# Fitting an antibody to Excinuclease ABC subunit C

The surface this antibody covers on bacterial Excinuclease ABC subunit C runs from a helix, through a loop, to the start of a strand. It mixes charged and polar side chains with nonpolar patches of alanine, proline and leucine.

The target sequence: MWYVYFLELSNNSIYIGFSNNLKQRVTAHNDKRVPATAALLPAKLKSYIAVETREKAMSLEKYFKLGSGRAFAKKRFL

The starting antibody Fv: VH: QVQLVQSGAEVKKPGASVKVSCKASGYTFTSYQMHWVRQAPGQGLEWMGRIEPELDVTKYAPRLQDRVTMTRDTSTSTVYMELSSLRSEDTAVYYCARAGGGNSIAYWGQGTTVTVSS VL: DVVMTQSPLSLPVTLGQPASISCKSSQSVLLSNGINFLHWFQQRPGQSPRRLIYKASDRASGVPDRFSGSGSGTDFTLKISRVEAEDVGVYYCMQDLQRPNTFGQGTRLEIK

Co-folded model of the target and the binder:
């Protein structure tokens, strides 16, 4: 099972990523192991989507990073 | 205003366990890591571990990993630290400490003295 | 574990004079984003520690501006520009880039 996840950072921005172990990945963010978010902690898990394959997760992550995907996520579940 | 209020002093015999509580107020309890740090008499500070209350995720110092357990109760905004198989060298003041921005220790409780003696 | 080494361990100072405390880490505590995960705490006699400086040089709220931090990577310094009687206590550096978090041995500041 793969997850596309949305973290609210301390500046209220949304970080989007994917992982096969959501709990470990969110913990890695909050332990400063992810340089991209380490300056904007704590990070709060706002939402996630589970899919069967890594490739589907990557495709969804790419979609949600685009303007249309971001707008959809913000309106519907963020 | 962030407040961390710890349970009272404890006297224990070797081999027993101790459970210290830390009640948090003045902030969203689940948003910040809570750390535990101890200080033996006349000695420096030793990091014991931390808990992330939202996900109930812990990380312990390797030296204590087999004897320490950290838990939380989100309904009372309280974290607990339990240390088992106590020895005389576990005599110390035990502090809870909340992370601030950047998840670095920022706010400290008043400390709880644990004395382990025969 | 990252070993944090403070010097001096004992620091007698005349009131009104400057004080300087060194902290050296066995590994860099600088993250690729430019942040040093090195912090300074003060413990007055009979009290809990309090945060003085975080991220090497940022002064915590309510800390007088006579306290300053500097350094990067492995070498860090805490300075007090004019020591006051209330500054008596033990000063600790701590790194939290690598788990476990580790503290220096402490520097006891006393008025001579």

Antibody residues are marked HC (heavy chain) or LC (light chain), and numbered residues without that mark belong to the target. Numbering is sequential along each chain. Nothing here is measured in a lab: every structure and every outcome is computed. Each mutant is built on, and compared with, the best design so far, called the working design.

## 1. HC D56L, V57I and N103Y

Problem: Do HC D56L, V57I and N103Y make the antibody bind better in the model?

Solution: No, predicted binding is worse, and the mutant cannot be placed reliably. In the working design, HC Asn103 hydrogen-bonds to Asn30 and Lys32 and rests against Leu41 and Pro42. HC Val57 lies on Lys23 and Thr27, while HC Asp56 only grazes Lys23. Tyrosine may be too large for the asparagine's site, but the three effects cannot be separated.

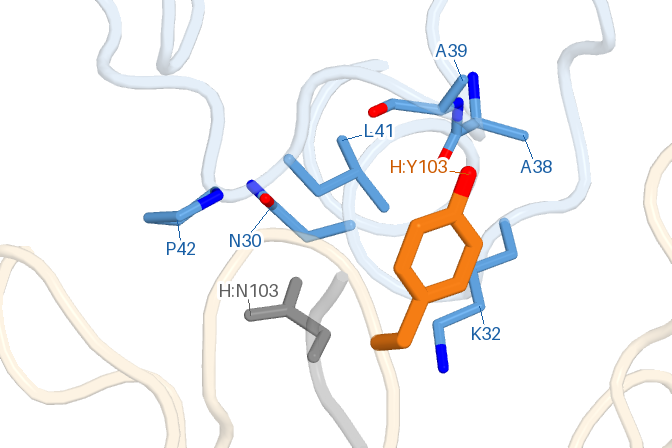
HC N103Y near Asn30, Lys32, Leu41 and Pro42, with the old side chain gray, the new one orange and target residues blue. Only one of the repeated predictions is pictured each time, with dashes for its possible hydrogen bonds; a bond that most other predictions lack is treated as absent in the text.

## 2. HC E52S

Problem: Would skipping HC E52S mean missing a better predicted binder?

Solution: No, computed binding declines. HC Glu52 sits near the equally negative Asp31, so removing its charge looks helpful, yet the serine mutant has no dependable pose. Perhaps serine leaves too much space unfilled.

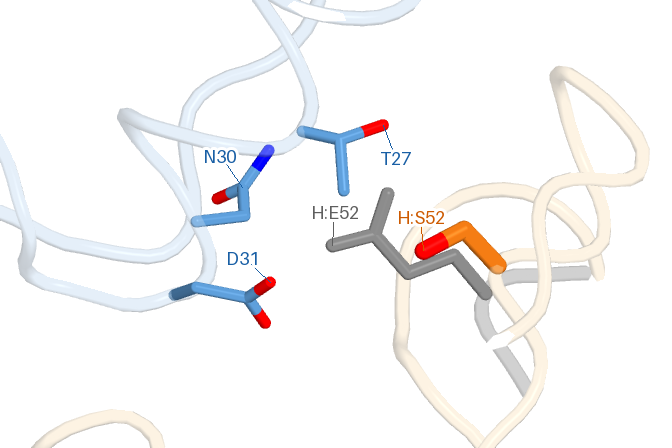
HC E52S beside Thr27, Asn30 and Asp31.

## 3. HC Q33H

Problem: How does HC Q33H affect recognition of the target?

Solution: Predicted recognition suffers, and the binding mode becomes uncertain. HC Gln33 hydrogen-bonds to Asp31 and the backbone of Asn30. A rigid histidine ring may not reach both partners as the flexible glutamine does.

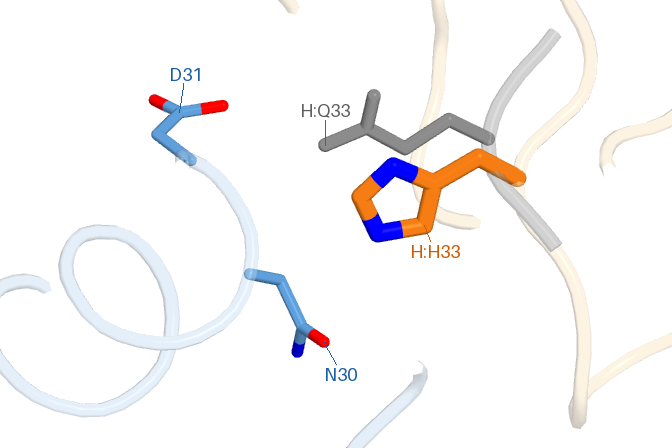
HC Q33H with Asn30 and Asp31.

## 4. HC E52S and V57N, LC D96V

Problem: Were the antibody to carry HC E52S, HC V57N and LC D96V, how would it fare?

Solution: Likely worse than the working design, with no trustworthy pose. Besides repeating the unfavorable serine, this mutant puts a polar group where HC Val57 meets Lys23 and Thr27, and removes the salt bridge between LC Asp96 and Lys32. Any of these could contribute.

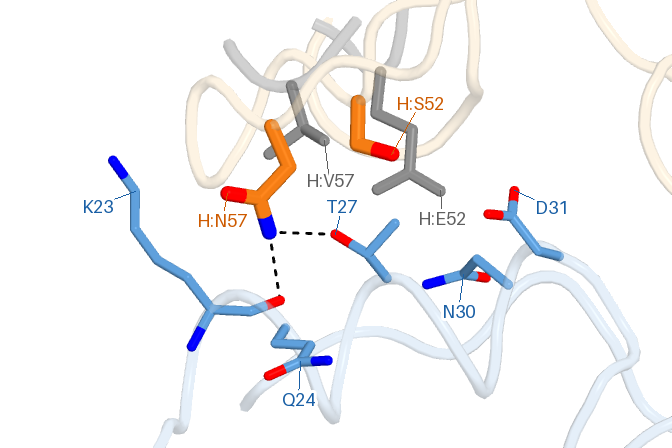
HC V57N and E52S near Lys23, Thr27, Asn30 and Asp31.

## 5. LC R99K

Problem: Does LC R99K improve complementarity at the interface?

Solution: No, predicted binding is about the same, so arginine stays. LC Arg99 forms a salt bridge with Asp31 but lies near the positive Lys32. Lysine loses the bridge and keeps the like-charge contact, suggesting that this bridge adds little.

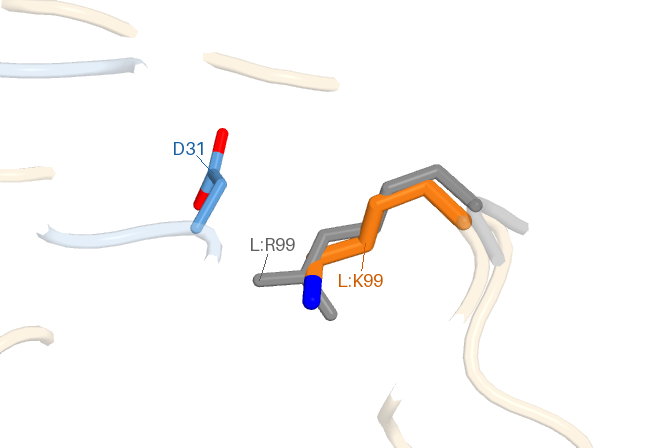
LC R99K beside Asp31.

## 6. HC E54Q

Problem: Does HC E54Q strengthen predicted binding?

Solution: Yes, computed binding goes up, and this becomes the working design. HC Glu54 only brushes Lys44 and Leu45, whereas glutamine settles against Leu45 and hydrogen-bonds to its backbone. A plausible reason is that an amide can donate a hydrogen bond, which a charged carboxylate cannot.

Elsewhere, the LC Leu97 backbone gains a bond to Arg33, while HC Asn103 loses its bond to Lys32 and LC Leu31 leaves Pro35.

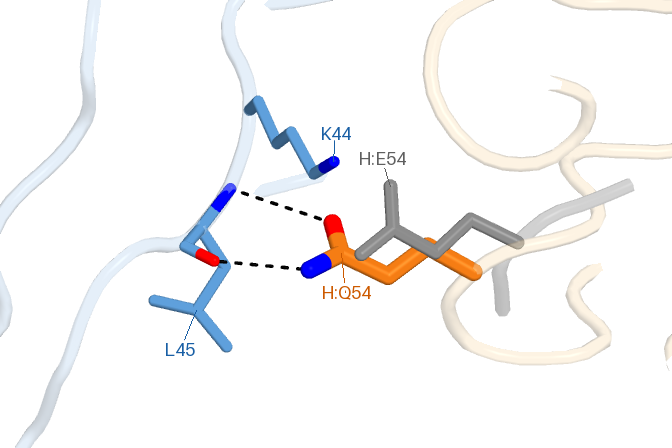
HC E54Q with Lys44 and Leu45.

## 7. LC F37D

Problem: Would leaving out LC F37D forfeit an improvement?

Solution: No, it is predicted to bind about as well, and it is not kept. Like LC Phe37, aspartate lies against Lys32, and it adds a salt bridge there. The cost of stripping water from the new charge, or of losing the ring, may cancel that gain.

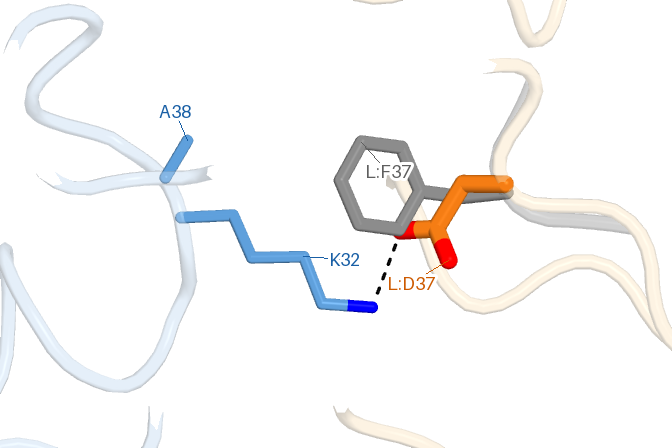
LC F37D beside Lys32 and Ala38.

## 8. HC Y32D, LC I35V and R99Q

Problem: What do HC Y32D, LC I35V and LC R99Q do to recognition?

Solution: Modelled recognition suffers. HC Tyr32 rests on Pro42, which aspartate hardly reaches. LC Val35 preserves the contact with Ala39, but LC Gln99 gives up the Asp31 salt bridge. Hydrogen bonds from HC Gln33 to Asn30 and HC Gly102 to Leu41 also disappear. Losing the ring against proline may matter, though no mutation is isolated.

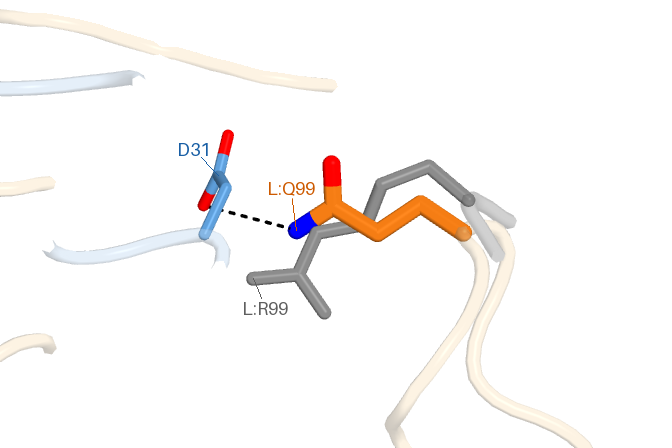
LC R99Q beside Asp31.

## 9. HC S31Y and Q54Y, LC D96W

Problem: How would a mutant with HC S31Y, HC Q54Y and LC D96W compare with the working design?

Solution: It is expected to fare far worse, and no reliable complex emerges. HC Ser31 makes only glancing contact, but HC Gln54 bonds to Leu45, and LC Asp96 holds Lys32 by a salt bridge and a backbone hydrogen bond. Large aromatics may disrupt these polar contacts or crowd the interface.

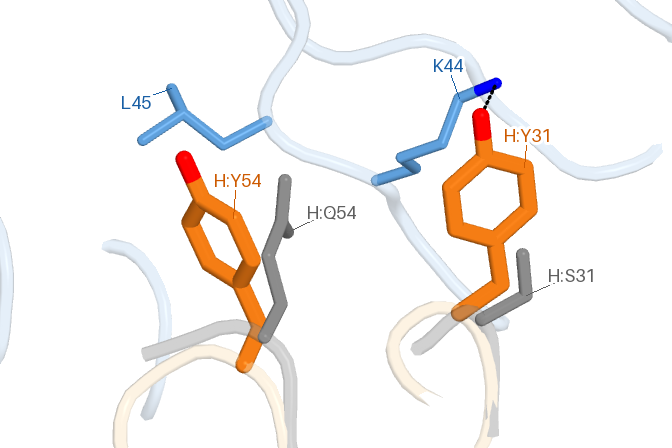
HC S31Y and Q54Y near Lys44 and Leu45.

## 10. LC D96Y

Problem: Does LC D96Y alone give a better fit?

Solution: No, predicted binding worsens sharply, leaving no credible pose. This single change removes the aspartate that engages Lys32. Lost charge, added bulk or a disturbed backbone hydrogen bond could each be responsible.

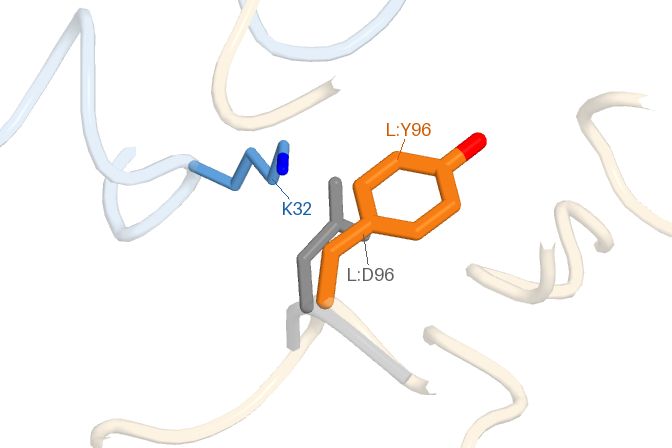
LC D96Y near Lys32, laid onto the earlier design's pose.

## 11. LC L31D, N33Q and D96I

Problem: Do LC L31D, N33Q and D96I raise predicted binding?

Solution: No, it falls steeply, and the antibody's placement is unresolved. LC Leu31 and LC Asn33 only skim the target's loop, whereas LC Asp96 bonds directly to Lys32. Given mutant 10, replacing that aspartate is the leading suspect.

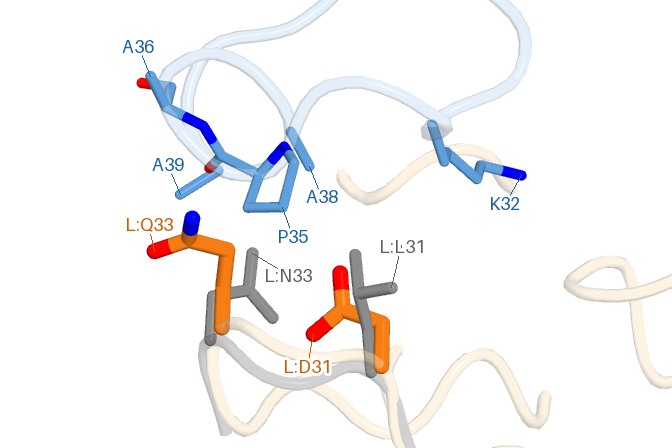
LC N33Q and L31D near Lys32, Pro35, Ala38 and Ala39, laid onto the earlier design's pose.

## 12. HC N103G

Problem: Would dropping HC N103G mean missing a better design?

Solution: No, expected binding declines. Glycine loses the hydrogen bonds HC Asn103 makes to the side chain and backbone of Asn30, along with its packing against Leu41 and Pro42. New LC contacts with Pro35 and Ala38 apparently do not compensate.

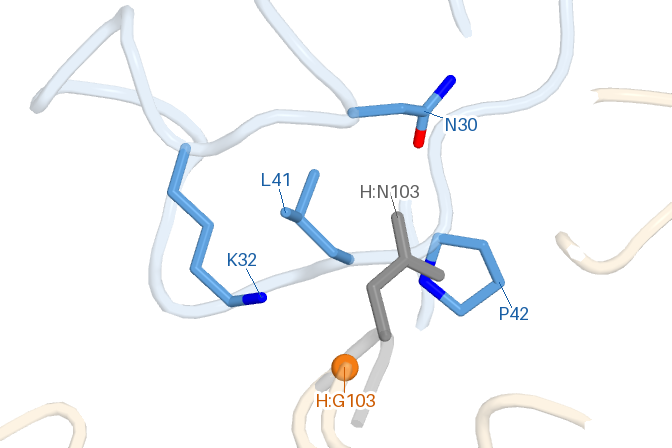
HC N103G among Asn30, Lys32, Leu41 and Pro42.

## 13. LC F37W

Problem: What is the effect of LC F37W on recognition?

Solution: Predicted recognition improves, and tryptophan joins the working design. Both rings lie against Lys32, and HC Asn103 loses its packing with Leu41, so the contacts do not explain the gain. The broader indole may cover more of the lysine's hydrocarbon stem.

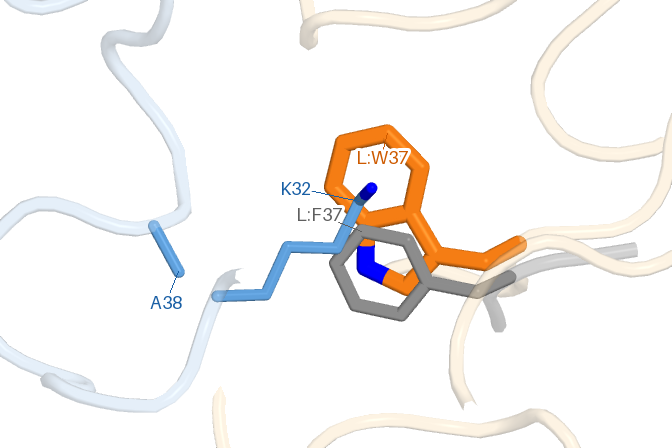
LC F37W beside Lys32 and Ala38.

## 14. HC E52L, P53V and G102Y

Problem: How would the antibody fare with HC E52L, P53V and G102Y?

Solution: Likely better, and all three are carried forward. HC Leu52 removes the negative charge near Asp31 and nestles against Thr27 and Asn30, perhaps filling space that serine cannot. HC Tyr102 keeps glycine's backbone bond to Leu41, loses the one to Lys32 and adds packing against Ala39. HC Val53 makes no lasting contact, while HC Asn103 regains Leu41. The credit belongs to the set.

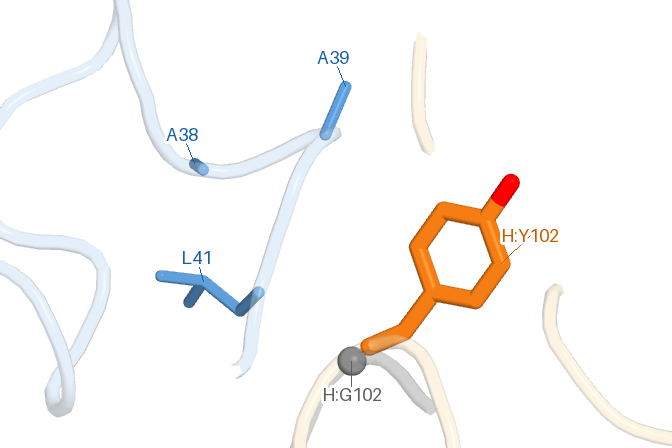
HC G102Y with Ala38, Ala39 and Leu41.

## 15. HC S31D and G101Y, LC L31D

Problem: Do HC S31D, HC G101Y and LC L31D improve complementarity?

Solution: No, modelled binding worsens. All three original residues touch the target only lightly. HC Asp31 gains a salt bridge to Lys44 and HC Tyr101 reaches Ser10, while LC Asp31 remains marginal and LC Trp37 loses its contact with Ala38. The contacts give no clear explanation, and a new salt bridge is evidently no guarantee.

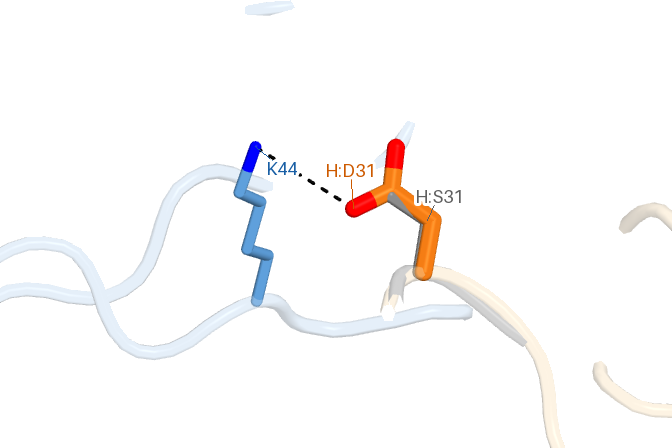
HC S31D beside Lys44.

## 16. HC S104T, LC R99F

Problem: Do HC S104T and LC R99F make a better predicted binder?

Solution: Yes, computed binding goes up, and both enter the working design. Neither new side chain touches the target consistently, nor does the original HC Ser104. Removing LC Arg99 takes a positive charge away from Lys32, and HC Lys59 takes over the salt bridge to Asp31. LC Asp96 also loses its salt bridge to Lys32. The benefit is probably indirect and cannot be assigned to either mutation alone.

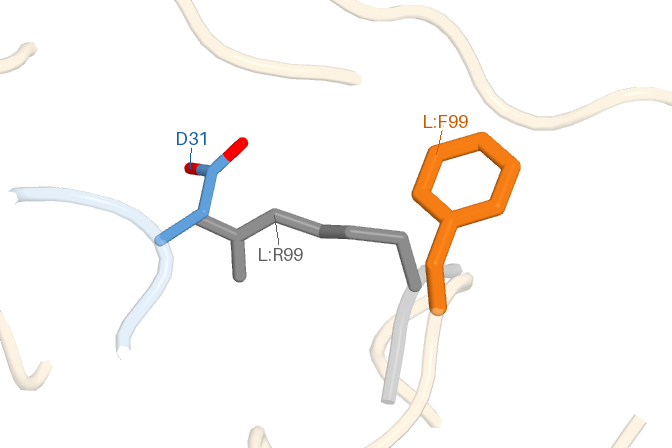
LC R99F near Asp31.

## 17. LC S32A and W37E

Problem: Would passing over LC S32A and W37E forfeit a gain?

Solution: No, predicted binding declines. Alanine loses the faint contact of LC Ser32 with Pro35. Glutamate still lies against Lys32 and adds a salt bridge, but lacks tryptophan's contact with Ala38. LC Asp96 trades its backbone bond to Lys32 for a salt bridge. Together with mutants 7 and 13, this suggests that a broad ring serves better here than extra charge.

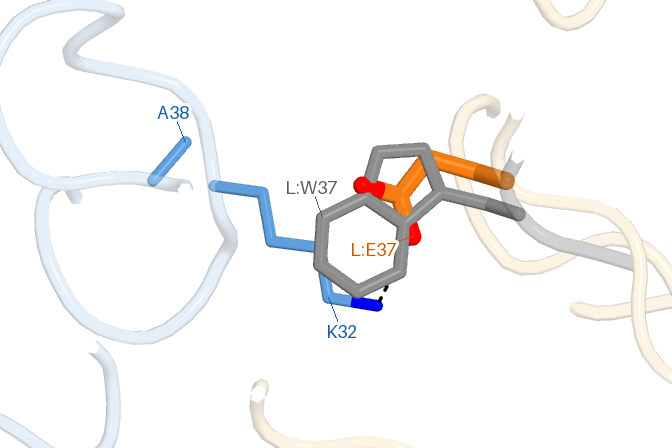
LC W37E beside Lys32 and Ala38.

## What this target wants from a binder

The best design is mutant 16, predicted to bind far better than the start. It carries HC E52L, P53V, E54Q, G102Y and S104T, with LC F37W and R99F.

Its sequence: VH: QVQLVQSGAEVKKPGASVKVSCKASGYTFTSYQMHWVRQAPGQGLEWMGRILVQLDVTKYAPRLQDRVTMTRDTSTSTVYMELSSLRSEDTAVYYCARAGGYNTIAYWGQGTTVTVSS VL: DVVMTQSPLSLPVTLGQPASISCKSSQSVLLSNGINWLHWFQQRPGQSPRRLIYKASDRASGVPDRFSGSGSGTDFTLKISRVEAEDVGVYYCMQDLQFPNTFGQGTRLEIK

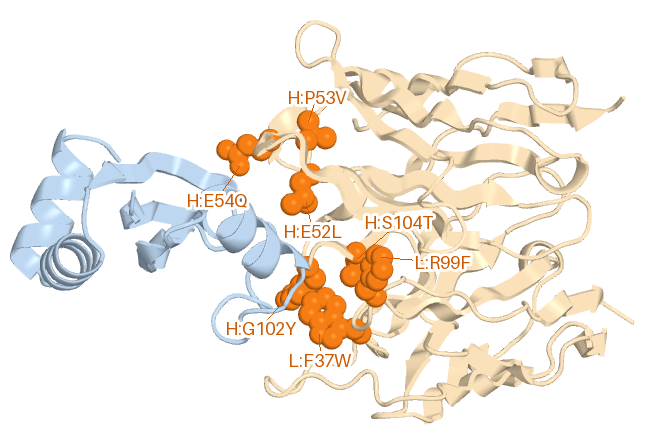
The final complex, with the target pale blue, the antibody pale orange and side chains that differ from the start as orange spheres.

Along the helix, the predictions favor aliphatic side chains: HC Leu52, HC Leu55 and HC Val57 cover Lys23, Val26, Thr27 and Asn30. Positive partners, HC Arg50 and HC Lys59, meet Asp31. Amides suit the accessible backbone, with HC Asn103 bonding to Asn30 and HC Gln54 to Leu45, and single mutations support both choices.

Over the loop, the models favor aromatics: LC Trp37 on Lys32 and Ala38, HC Tyr32 on Pro42, and HC Tyr102 alongside the aliphatic LC Ile35 on Ala39. LC Asp96 is best retained, since every mutant replacing it is predicted to bind worse, even though its final contact with Lys32 is through its backbone.

The predictions argue against bulky or nonpolar replacements for LC Asp96, glycine at HC 103, serine at HC 52 and histidine at HC 33. They also give no reason to trade packing for salt bridges, as no mutant that adds an acid opposite Lys32 or Lys44 comes out ahead.